The target was the chloroplastic 50S ribosomal protein L23: MKKIEDSNTLVFIVDLRAGKKKIKDAVKKMYDIQTKKVNTLIRPDGTKKAYVRLTPDYDALDVANKIGII

The starting antibody Fv, numbered sequentially along its heavy (H:) and light (L:) chains, was: VH: EVQLVQSGAEVKKPGASVKVSCKASGYDFEKYNIHWVRQAPGQGLEWIGGILVWFGQAVYRRKFQGRVTMTADTSTSTVYMELSSLRSEDTAVYYCARVGTPNSHYFAYWGQGTLVTVSS VL: DVQVTQSPSSLSASVGDRVTITCRSSQSLLSKRYENFFSWYLHKPGKAPQLLIYEVSNRASGVPDRFSGSGSGTDFTLTISSLQPEDFATYYCQQVYEGQSTFGQGTKVEIK

The predicted pose of the binder on its target:
């Protein structure tokens, strides 16, 4: 929640094979948003997180609440 | 036409697990989230959790955390809900439901329901 | 956890009556833009629930004009302007707050 509010960023758990471009294209198409930057991180437990920063025109907290990711 | 077809009724003993399937058709399976809602006899509707199908990521109601797992198989367009450590109070009709739009949390399409009976 | 209190728990009505069902949330939606996730469902025994109203006031596809939703803050209302025979059912509101969904306890609408 705090990173969503502070940096306008959605956080997802994604498939290890999902690249930044694929993630970016999917969230833009599915949620009708524009992304500023996508970063990924593989955690020690083997899960991959995607950090999807939205452009200022869009509110990540609003999107996260609508789709049920907090 | 959007359809959600669930697996058949199950009878289980306390302590067992149940896995209910929900096969989707008539839409782009990965684009829409699927949620699970149950109704115990004489009770209201209770949300269990949902899965973001494209991501394979689930969110659960806190009371079910640790007992429920939701997964999706894109090759068969099927979502699964597995509930473990069953108790008699888990006796209910379990529904899968699809959200109205990818960016929403209201349930526009529902499966037919699956009765799970937990009895000794 | 957010709680949603639905009232009345049951009511008896005749065809043609105006019926009002209310849900009250323990948490205000206005400060977090959650009010658009308030919805209403109809449920009959042996059938799956049916979406009636989504995002407070929007009727779902195929839902007759006699159904309307309204509300803000903590109070949300479903109104049936002229009850029809097929409307005898149990009605549920749904609130989404911080990624968690909560249903009201239900209102059973019975024929008088």
């Amino acid at each position: 929640m705090k990173k969503i509010e502070d940096s306008n960023t959605l956080v997802f758990i994604v498939d290890l094979r999902a690249g930044k471009k694929k993630i970016k294209d999917a969230v833009k198409k599915m949620y009708d948003i524009q992304t500023k930057k996508v970063n990924t991180l593989i955690r020690p437990d083997g899960t991959k997180k995607a950090y999807v920063r939205l452009t200022p025109d869009y509110d990540a907290l609003d999107v996260a609440n609508k789709i049920g990711i907090i | 036409e959007v359809q959600l077809v669930q697996s058949g009724a199950e009878v289980k003993k306390p302590g067992a697990s149940v896995k209910v399937s929900c096969k989707a058709s008539g839409y782009d399976f990965e684009k829409y989230n699927i949620h699970w809602v149950r109704q115990a006899p004489g009770q209201g509707l209770e949300w269990i959790g949902g899965i973001l199908v494209w991501f394979g990521q689930a969110v659960y109601r806190r009371k079910f955390q640790g007992r429920v797992t939701m997964t999706a198989d894109t090759s068969t367009s099927t979502v699964y809900m597995e509930l473990s450590s069953l108790r008699s109070e888990d006796t209910a009709v379990y529904y899968c439901a699809r959200v109205g739009t990818p960016n929403s949390h209201y349930f526009a399409y529902w499966g037919q329901g699956t009765l799970v009976t937990v009895s000794s | 956890d957010v709680q949603v209190t639905q009232s009345p728990s049951s009511l008896s009505a005749s065809v043609g009556d105006r019926v009002t069902i209310t849900c009250r949330s323990s948490q205000s939606l206005l400060s977090k833009r959650y009010e658009n996730f308030f919805s209403w469902y109809l449920h009959k025994p042996g059938k799956a629930p049916q979406l009636l109203i989504y995002e407070v006031s929007n009727r779902a596809s195929g839902v007759p004009d006699r159904f309307s939703g309204s509300g803000s803050g903590t109070d949300f209302t479903l109104t049936i302007s002229s009850l029809q025979p097929e409307d005898f059912a149990t009605y549920y509101c749904q609130q989404v707050y911080e990624g968690q969904s909560t249903f009201g306890q239900g209102t059973k609408v019975e024929i008088k």

None of these binders was made or assayed, and every structure and binding effect is a prediction.

## Candidate 1: H:His105→Gln

The swap H:His105→Gln, in CDR-H3, was predicted to be advantageous over the starting design and was carried forward as the reference, the best design so far. Histidine and glutamine both made a backbone-to-backbone hydrogen bond with target Lys66. That bond involved neither side chain, so the contacts did not explain the gain.

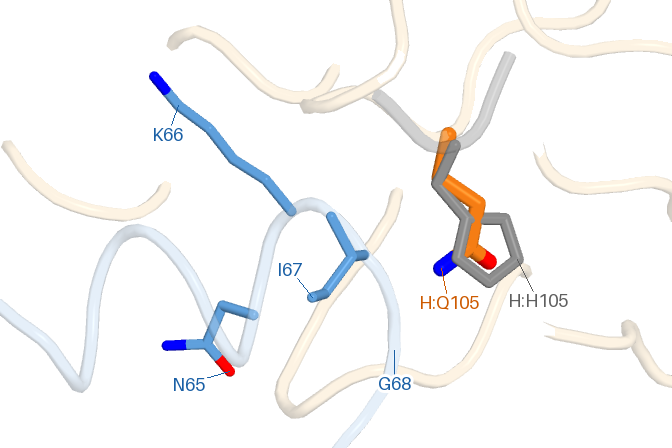
H:His105→Gln beside target Asn65, Lys66, Ile67 and Gly68, with the old side chain gray, the new one orange and the target's residues blue. Dashes in these pictures mark polar contacts in a single prediction; the text goes by what most predictions agree on, which may be fewer bonds.

## Candidate 2: H:Ser104→Gln

One position earlier in CDR-H3, H:Ser104→Gln gave far lower predicted affinity than the reference. The serine had only grazed target Lys66 and Ile67, yet with glutamine the complex could not be modelled reliably. A small residue with little contact may still matter because there is no room for anything longer.

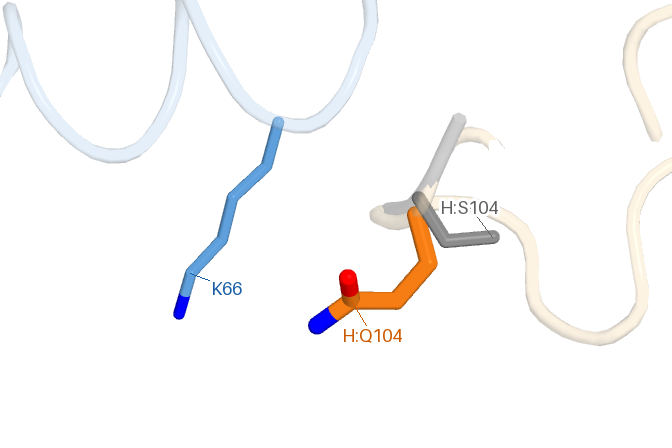
H:Ser104→Gln next to target Lys66.

## Candidate 3: H:Phe55→Tyr

In CDR-H2, H:Phe55→Tyr was strongly disfavored by the calculation. The phenylalanine had rested against target Phe12, Val14, Met30 and Tyr31, a largely nonpolar patch spanning strand and helix. Tyrosine added only a hydroxyl, but no dependable binding geometry emerged. Burying that polar group without a hydrogen-bond partner, or simply fitting it in, was probably costly.

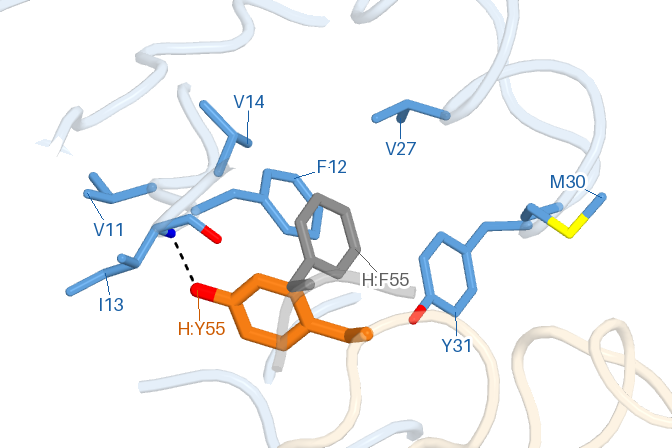
H:Phe55→Tyr among target Phe12, Val14, Val27, Met30 and Tyr31.

## Candidate 4: H:Phe55→Ile/L:Tyr34→Phe

The pair H:Phe55→Ile/L:Tyr34→Phe, in CDR-H2 and CDR-L1, was predicted to be severely damaging. Isoleucine offered the target's nonpolar patch a smaller, branched group in place of a flat ring. In the reference, L:Tyr34 had both touched and hydrogen-bonded to target Asn65, and phenylalanine lacked its hydroxyl. The binder's placement became uncertain, and either swap could have been responsible.

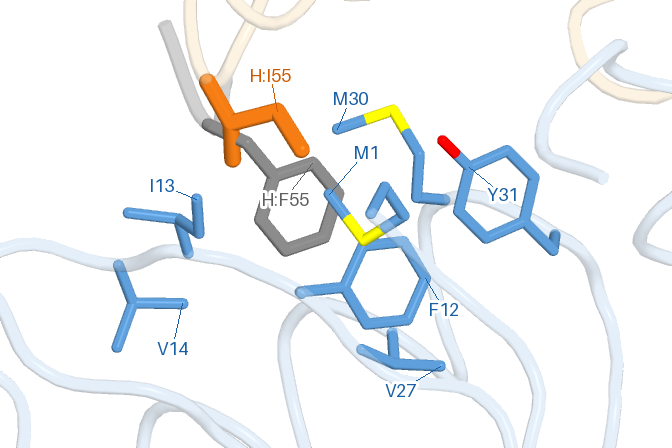
H:Phe55→Ile with target Phe12, Val14, Met30 and Tyr31.

## Candidate 5: L:Glu98→Trp

With L:Glu98→Trp in CDR-L3, predicted affinity was much lower. The glutamate had leaned on target Met1 and used its backbone to hydrogen-bond with target Asn65. The variant had no well-defined position on the target, perhaps because the bulky indole displaced the loop or because the negative charge had been useful.

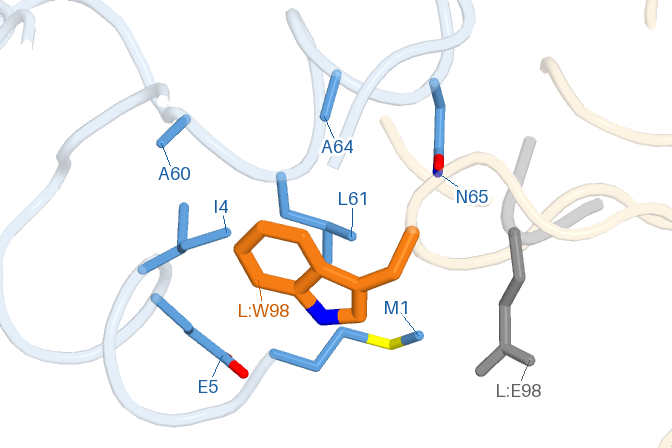
L:Glu98→Trp near target Met1, Ile4, Leu61 and Asn65.

## Candidate 6: H:Gln57→Met

The CDR-H2 swap H:Gln57→Met was heavily disfavored by the calculation. Glutamine had formed a hydrogen bond to the backbone of target Ile13, in a strand. Methionine has a similar reach but no amide, and losing that bond was a plausible reason why the modelled complex became unreliable.

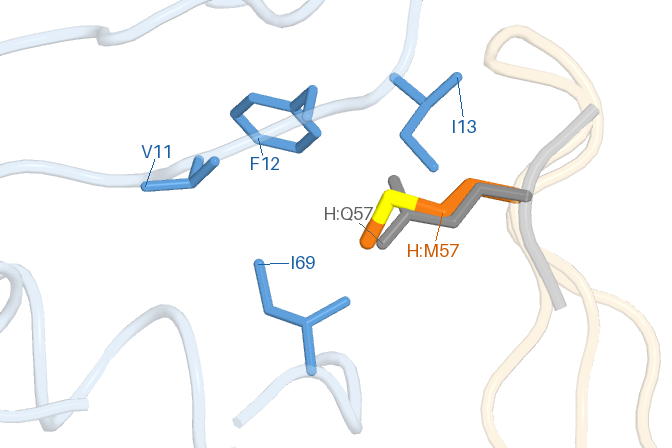
H:Gln57→Met alongside target Val11, Phe12, Ile13 and Ile69.

## Candidate 7: H:Leu52→Arg/H:Phe55→Ala

Combining H:Leu52→Arg/H:Phe55→Ala in CDR-H2 left predicted affinity far lower than that of the reference. The leucine had nestled against target Phe12 and Ile69, adjoining the patch covered by H:Phe55. Arginine brought a charge to this oily surface, while alanine removed the ring. No trustworthy arrangement was found, and the two effects could not be separated.

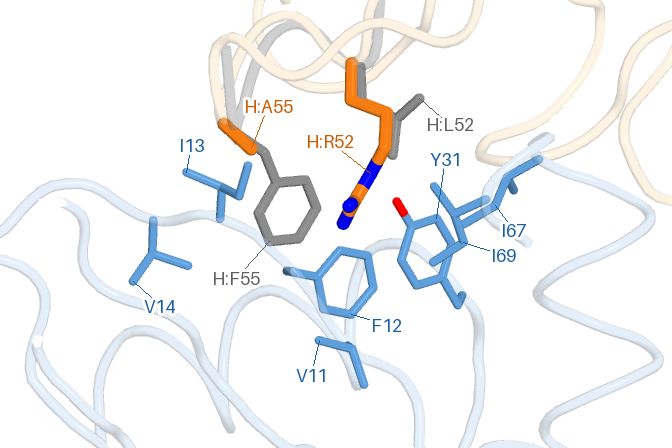
H:Leu52→Arg/H:Phe55→Ala laid onto the reference's pose, with target Phe12, Val14, Tyr31 and Ile69.

## Candidate 8: H:Leu52→Tyr

On its own, H:Leu52→Tyr was predicted to be highly damaging. Where leucine had met target Phe12 and Ile69, tyrosine yielded no contacts that could be assigned with confidence. Like arginine, it is longer and more polar than leucine, which suggested that this CDR-H2 site suited a compact hydrophobic side chain.

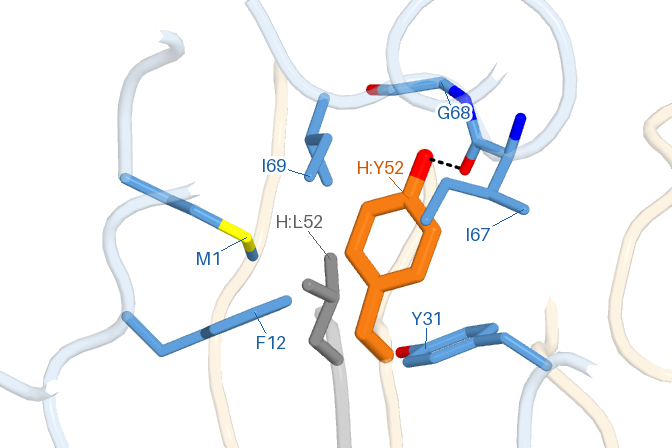
H:Leu52→Tyr near target Phe12, Tyr31, Ile67 and Ile69.

## Candidate 9: L:Glu98→Asp

Back in CDR-L3, L:Glu98→Asp was predicted to be tolerated, about level with the reference, and was not carried forward. Aspartate lost the contact with target Met1 but kept the backbone hydrogen bond to target Asn65. The Met1 contact therefore seemed dispensable, and tryptophan's earlier penalty more likely came from bulk or lost charge.

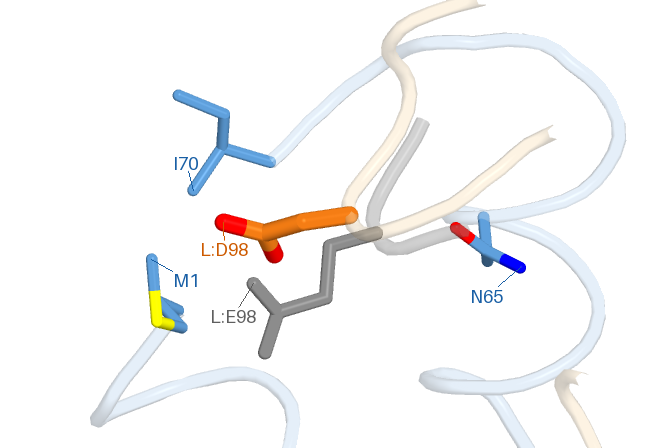
L:Glu98→Asp with target Met1, Asn65 and Ile70.

## Candidate 10: H:Trp54→Tyr

Exchanging aromatics in CDR-H2 through H:Trp54→Tyr lowered predicted affinity sharply. Tryptophan had lain along a target helix, across Lys22, Ile23, Ala26 and Met30, whereas the tyrosine variant could not be placed convincingly. A small residue such as alanine can leave a hollow on a helix face, which the broad indole probably covered better than a single ring could.

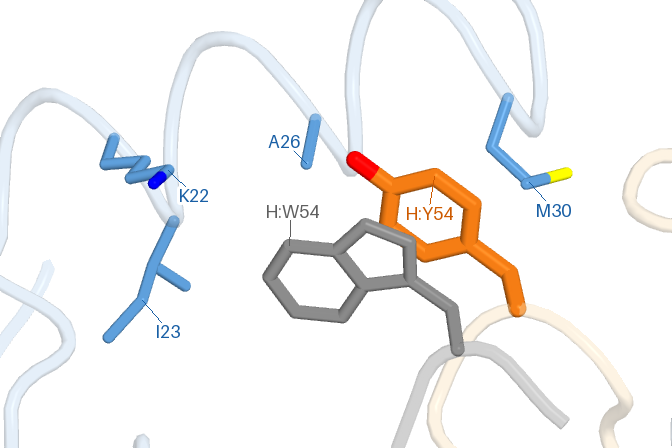
H:Trp54→Tyr against target Lys22, Ile23, Ala26 and Met30.

## Candidate 11: L:Arg33→Lys/L:Tyr34→Asp

The double swap L:Arg33→Lys/L:Tyr34→Asp, in CDR-L1, was disfavored by the calculation by a wide margin. Arginine had formed a salt bridge with target Asp59 and touched target Leu61, while tyrosine had engaged target Asn65. Lysine kept the charge in a different shape, and aspartate replaced a ring with an acid near an already acidic stretch of the target. The binding mode was left unresolved, and neither swap could be blamed alone.

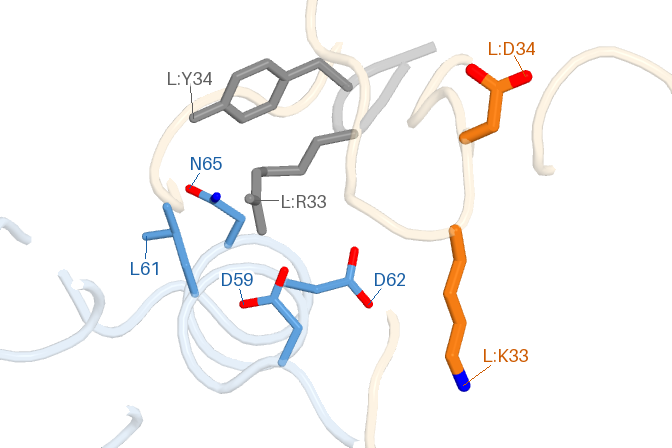
L:Arg33→Lys/L:Tyr34→Asp laid onto the reference's pose, with target Asp59, Leu61, Asp62 and Asn65.

## Candidate 12: L:Arg33→Pro

The single swap L:Arg33→Pro was predicted to be very damaging. Proline could not replace arginine's salt bridge to target Asp59, was probably too short to reach target Leu61, and may have bent the CDR-L1 backbone. With no reliable structure for the complex, these explanations could not be told apart.

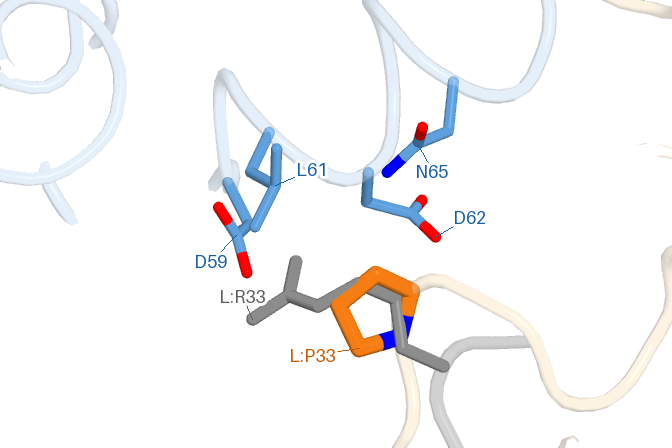
L:Arg33→Pro near target Asp59, Leu61, Asp62 and Asn65.

## Candidate 13: H:Phe55→Glu

For H:Phe55→Glu, in CDR-H2, predicted affinity was drastically lower. A carboxylate replaced the ring that had covered target Phe12, Val14, Met30 and Tyr31, and no credible fit resulted. Stripping water from a charge is expensive against such a nonpolar surface. Taken with the tyrosine result, this suggested that the patch accepted polar groups poorly.

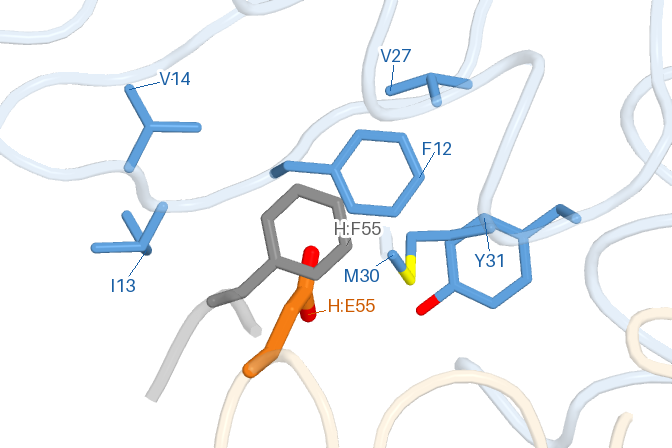
H:Phe55→Glu among target Phe12, Val14, Val27, Met30 and Tyr31.

## Candidate 14: L:Phe37→Leu

In CDR-L1, L:Phe37→Leu was favored by the calculation and joined H:Gln105 in a new reference. Phenylalanine had contacted target Asn65 and Lys66, while leucine touched only Lys66. A lost contact did not explain an improvement, although the smaller side chain may have let the neighboring loops settle more comfortably.

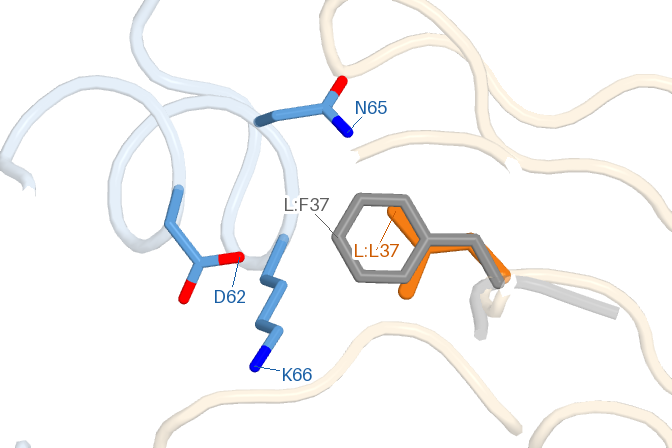
L:Phe37→Leu beside target Asp62, Asn65 and Lys66.

## Candidate 15: H:Asn103→Leu/L:Leu37→Phe

The pair H:Asn103→Leu/L:Leu37→Phe altered CDR-H3 and reversed the preceding swap. Predicted affinity was higher, and this candidate became the reference. Asparagine had lain against target Tyr31 and Lys66; leucine kept both and also reached target Ile67. The restored L:Phe37 regained its contact with target Asn65.

Elsewhere, H:Lys31 in CDR-H1 came to rest on target Met30, H:Ser104 gained a backbone-to-backbone hydrogen bond with target Lys66, and H:Gln105 hydrogen-bonded to the backbone of target Asn65. Meanwhile, H:Val59 lost touch with target Gly68, and H:Pro102 with target Met30.

Because of the reversal, this design differed from candidate 1 only by H:Asn103→Leu, so its predicted advantage over that candidate belonged to this swap. Leucine, close to asparagine in size, probably better matched the aromatic and aliphatic groups around it. It was never tried together with L:Leu37.

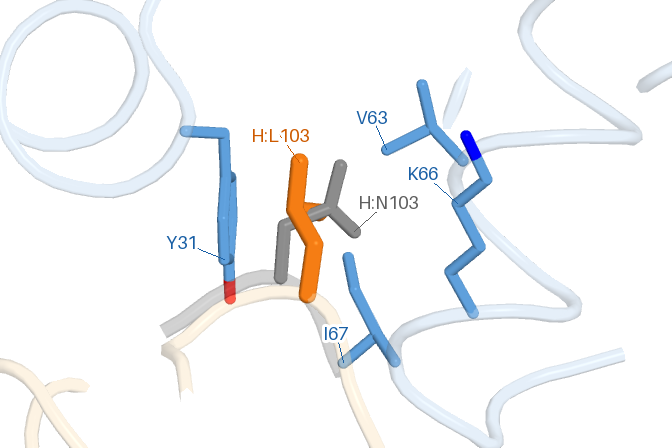
H:Asn103→Leu among target Tyr31, Val63, Lys66 and Ile67.

## What the predictions favored

Candidate 15, carrying H:Asn103→Leu/H:His105→Gln, was the best overall, with a confidently modelled interface and far higher predicted affinity than the start. Its sequence was: VH: EVQLVQSGAEVKKPGASVKVSCKASGYDFEKYNIHWVRQAPGQGLEWIGGILVWFGQAVYRRKFQGRVTMTADTSTSTVYMELSSLRSEDTAVYYCARVGTPLSQYFAYWGQGTLVTVSS VL: DVQVTQSPSSLSASVGDRVTITCRSSQSLLSKRYENFFSWYLHKPGKAPQLLIYEVSNRASGVPDRFSGSGSGTDFTLTISSLQPEDFATYYCQQVYEGQSTFGQGTKVEIK

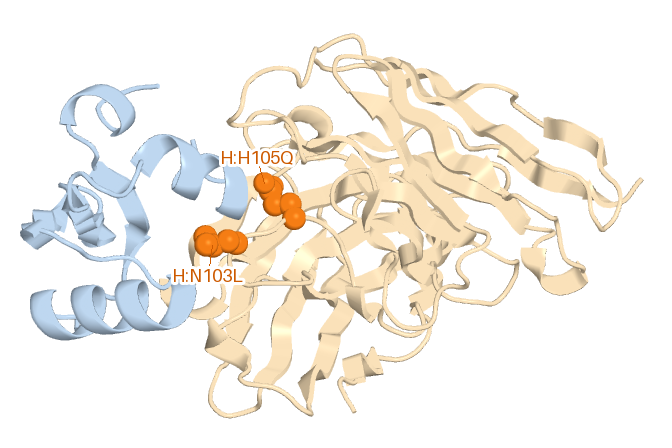
The whole final complex, with the target pale blue, the binder pale orange and the side chains that differ from the start as orange spheres.

The predictions favored a closely fitted hydrophobic core supplied by the heavy chain. This meant a compact aliphatic H:Leu52 on target Phe12, Ile67 and Ile69, a broad H:Trp54 along the target helix from Lys22 to Met30, and a plain aromatic H:Phe55 on target Phe12, Val14, Met30 and Tyr31. Nonpolar H:Leu103 extended that core over target Tyr31, Lys66 and Ile67.

Around the core, the favored design addressed the target's backbone with the amides of H:Gln57 and H:Gln105 and the main chain of small H:Ser104. Positively charged L:Arg33 paired with target Asp59, and L:Tyr34 covered target Asn65, though its contribution was never isolated. There was some latitude at L:37, for phenylalanine or leucine, and at L:98, for either acid.

The calculations argued against added bulk at H:52, H:104 and L:98, a smaller ring at H:54, polar groups at H:55, and giving up either the amide at H:57 or the arginine at L:33.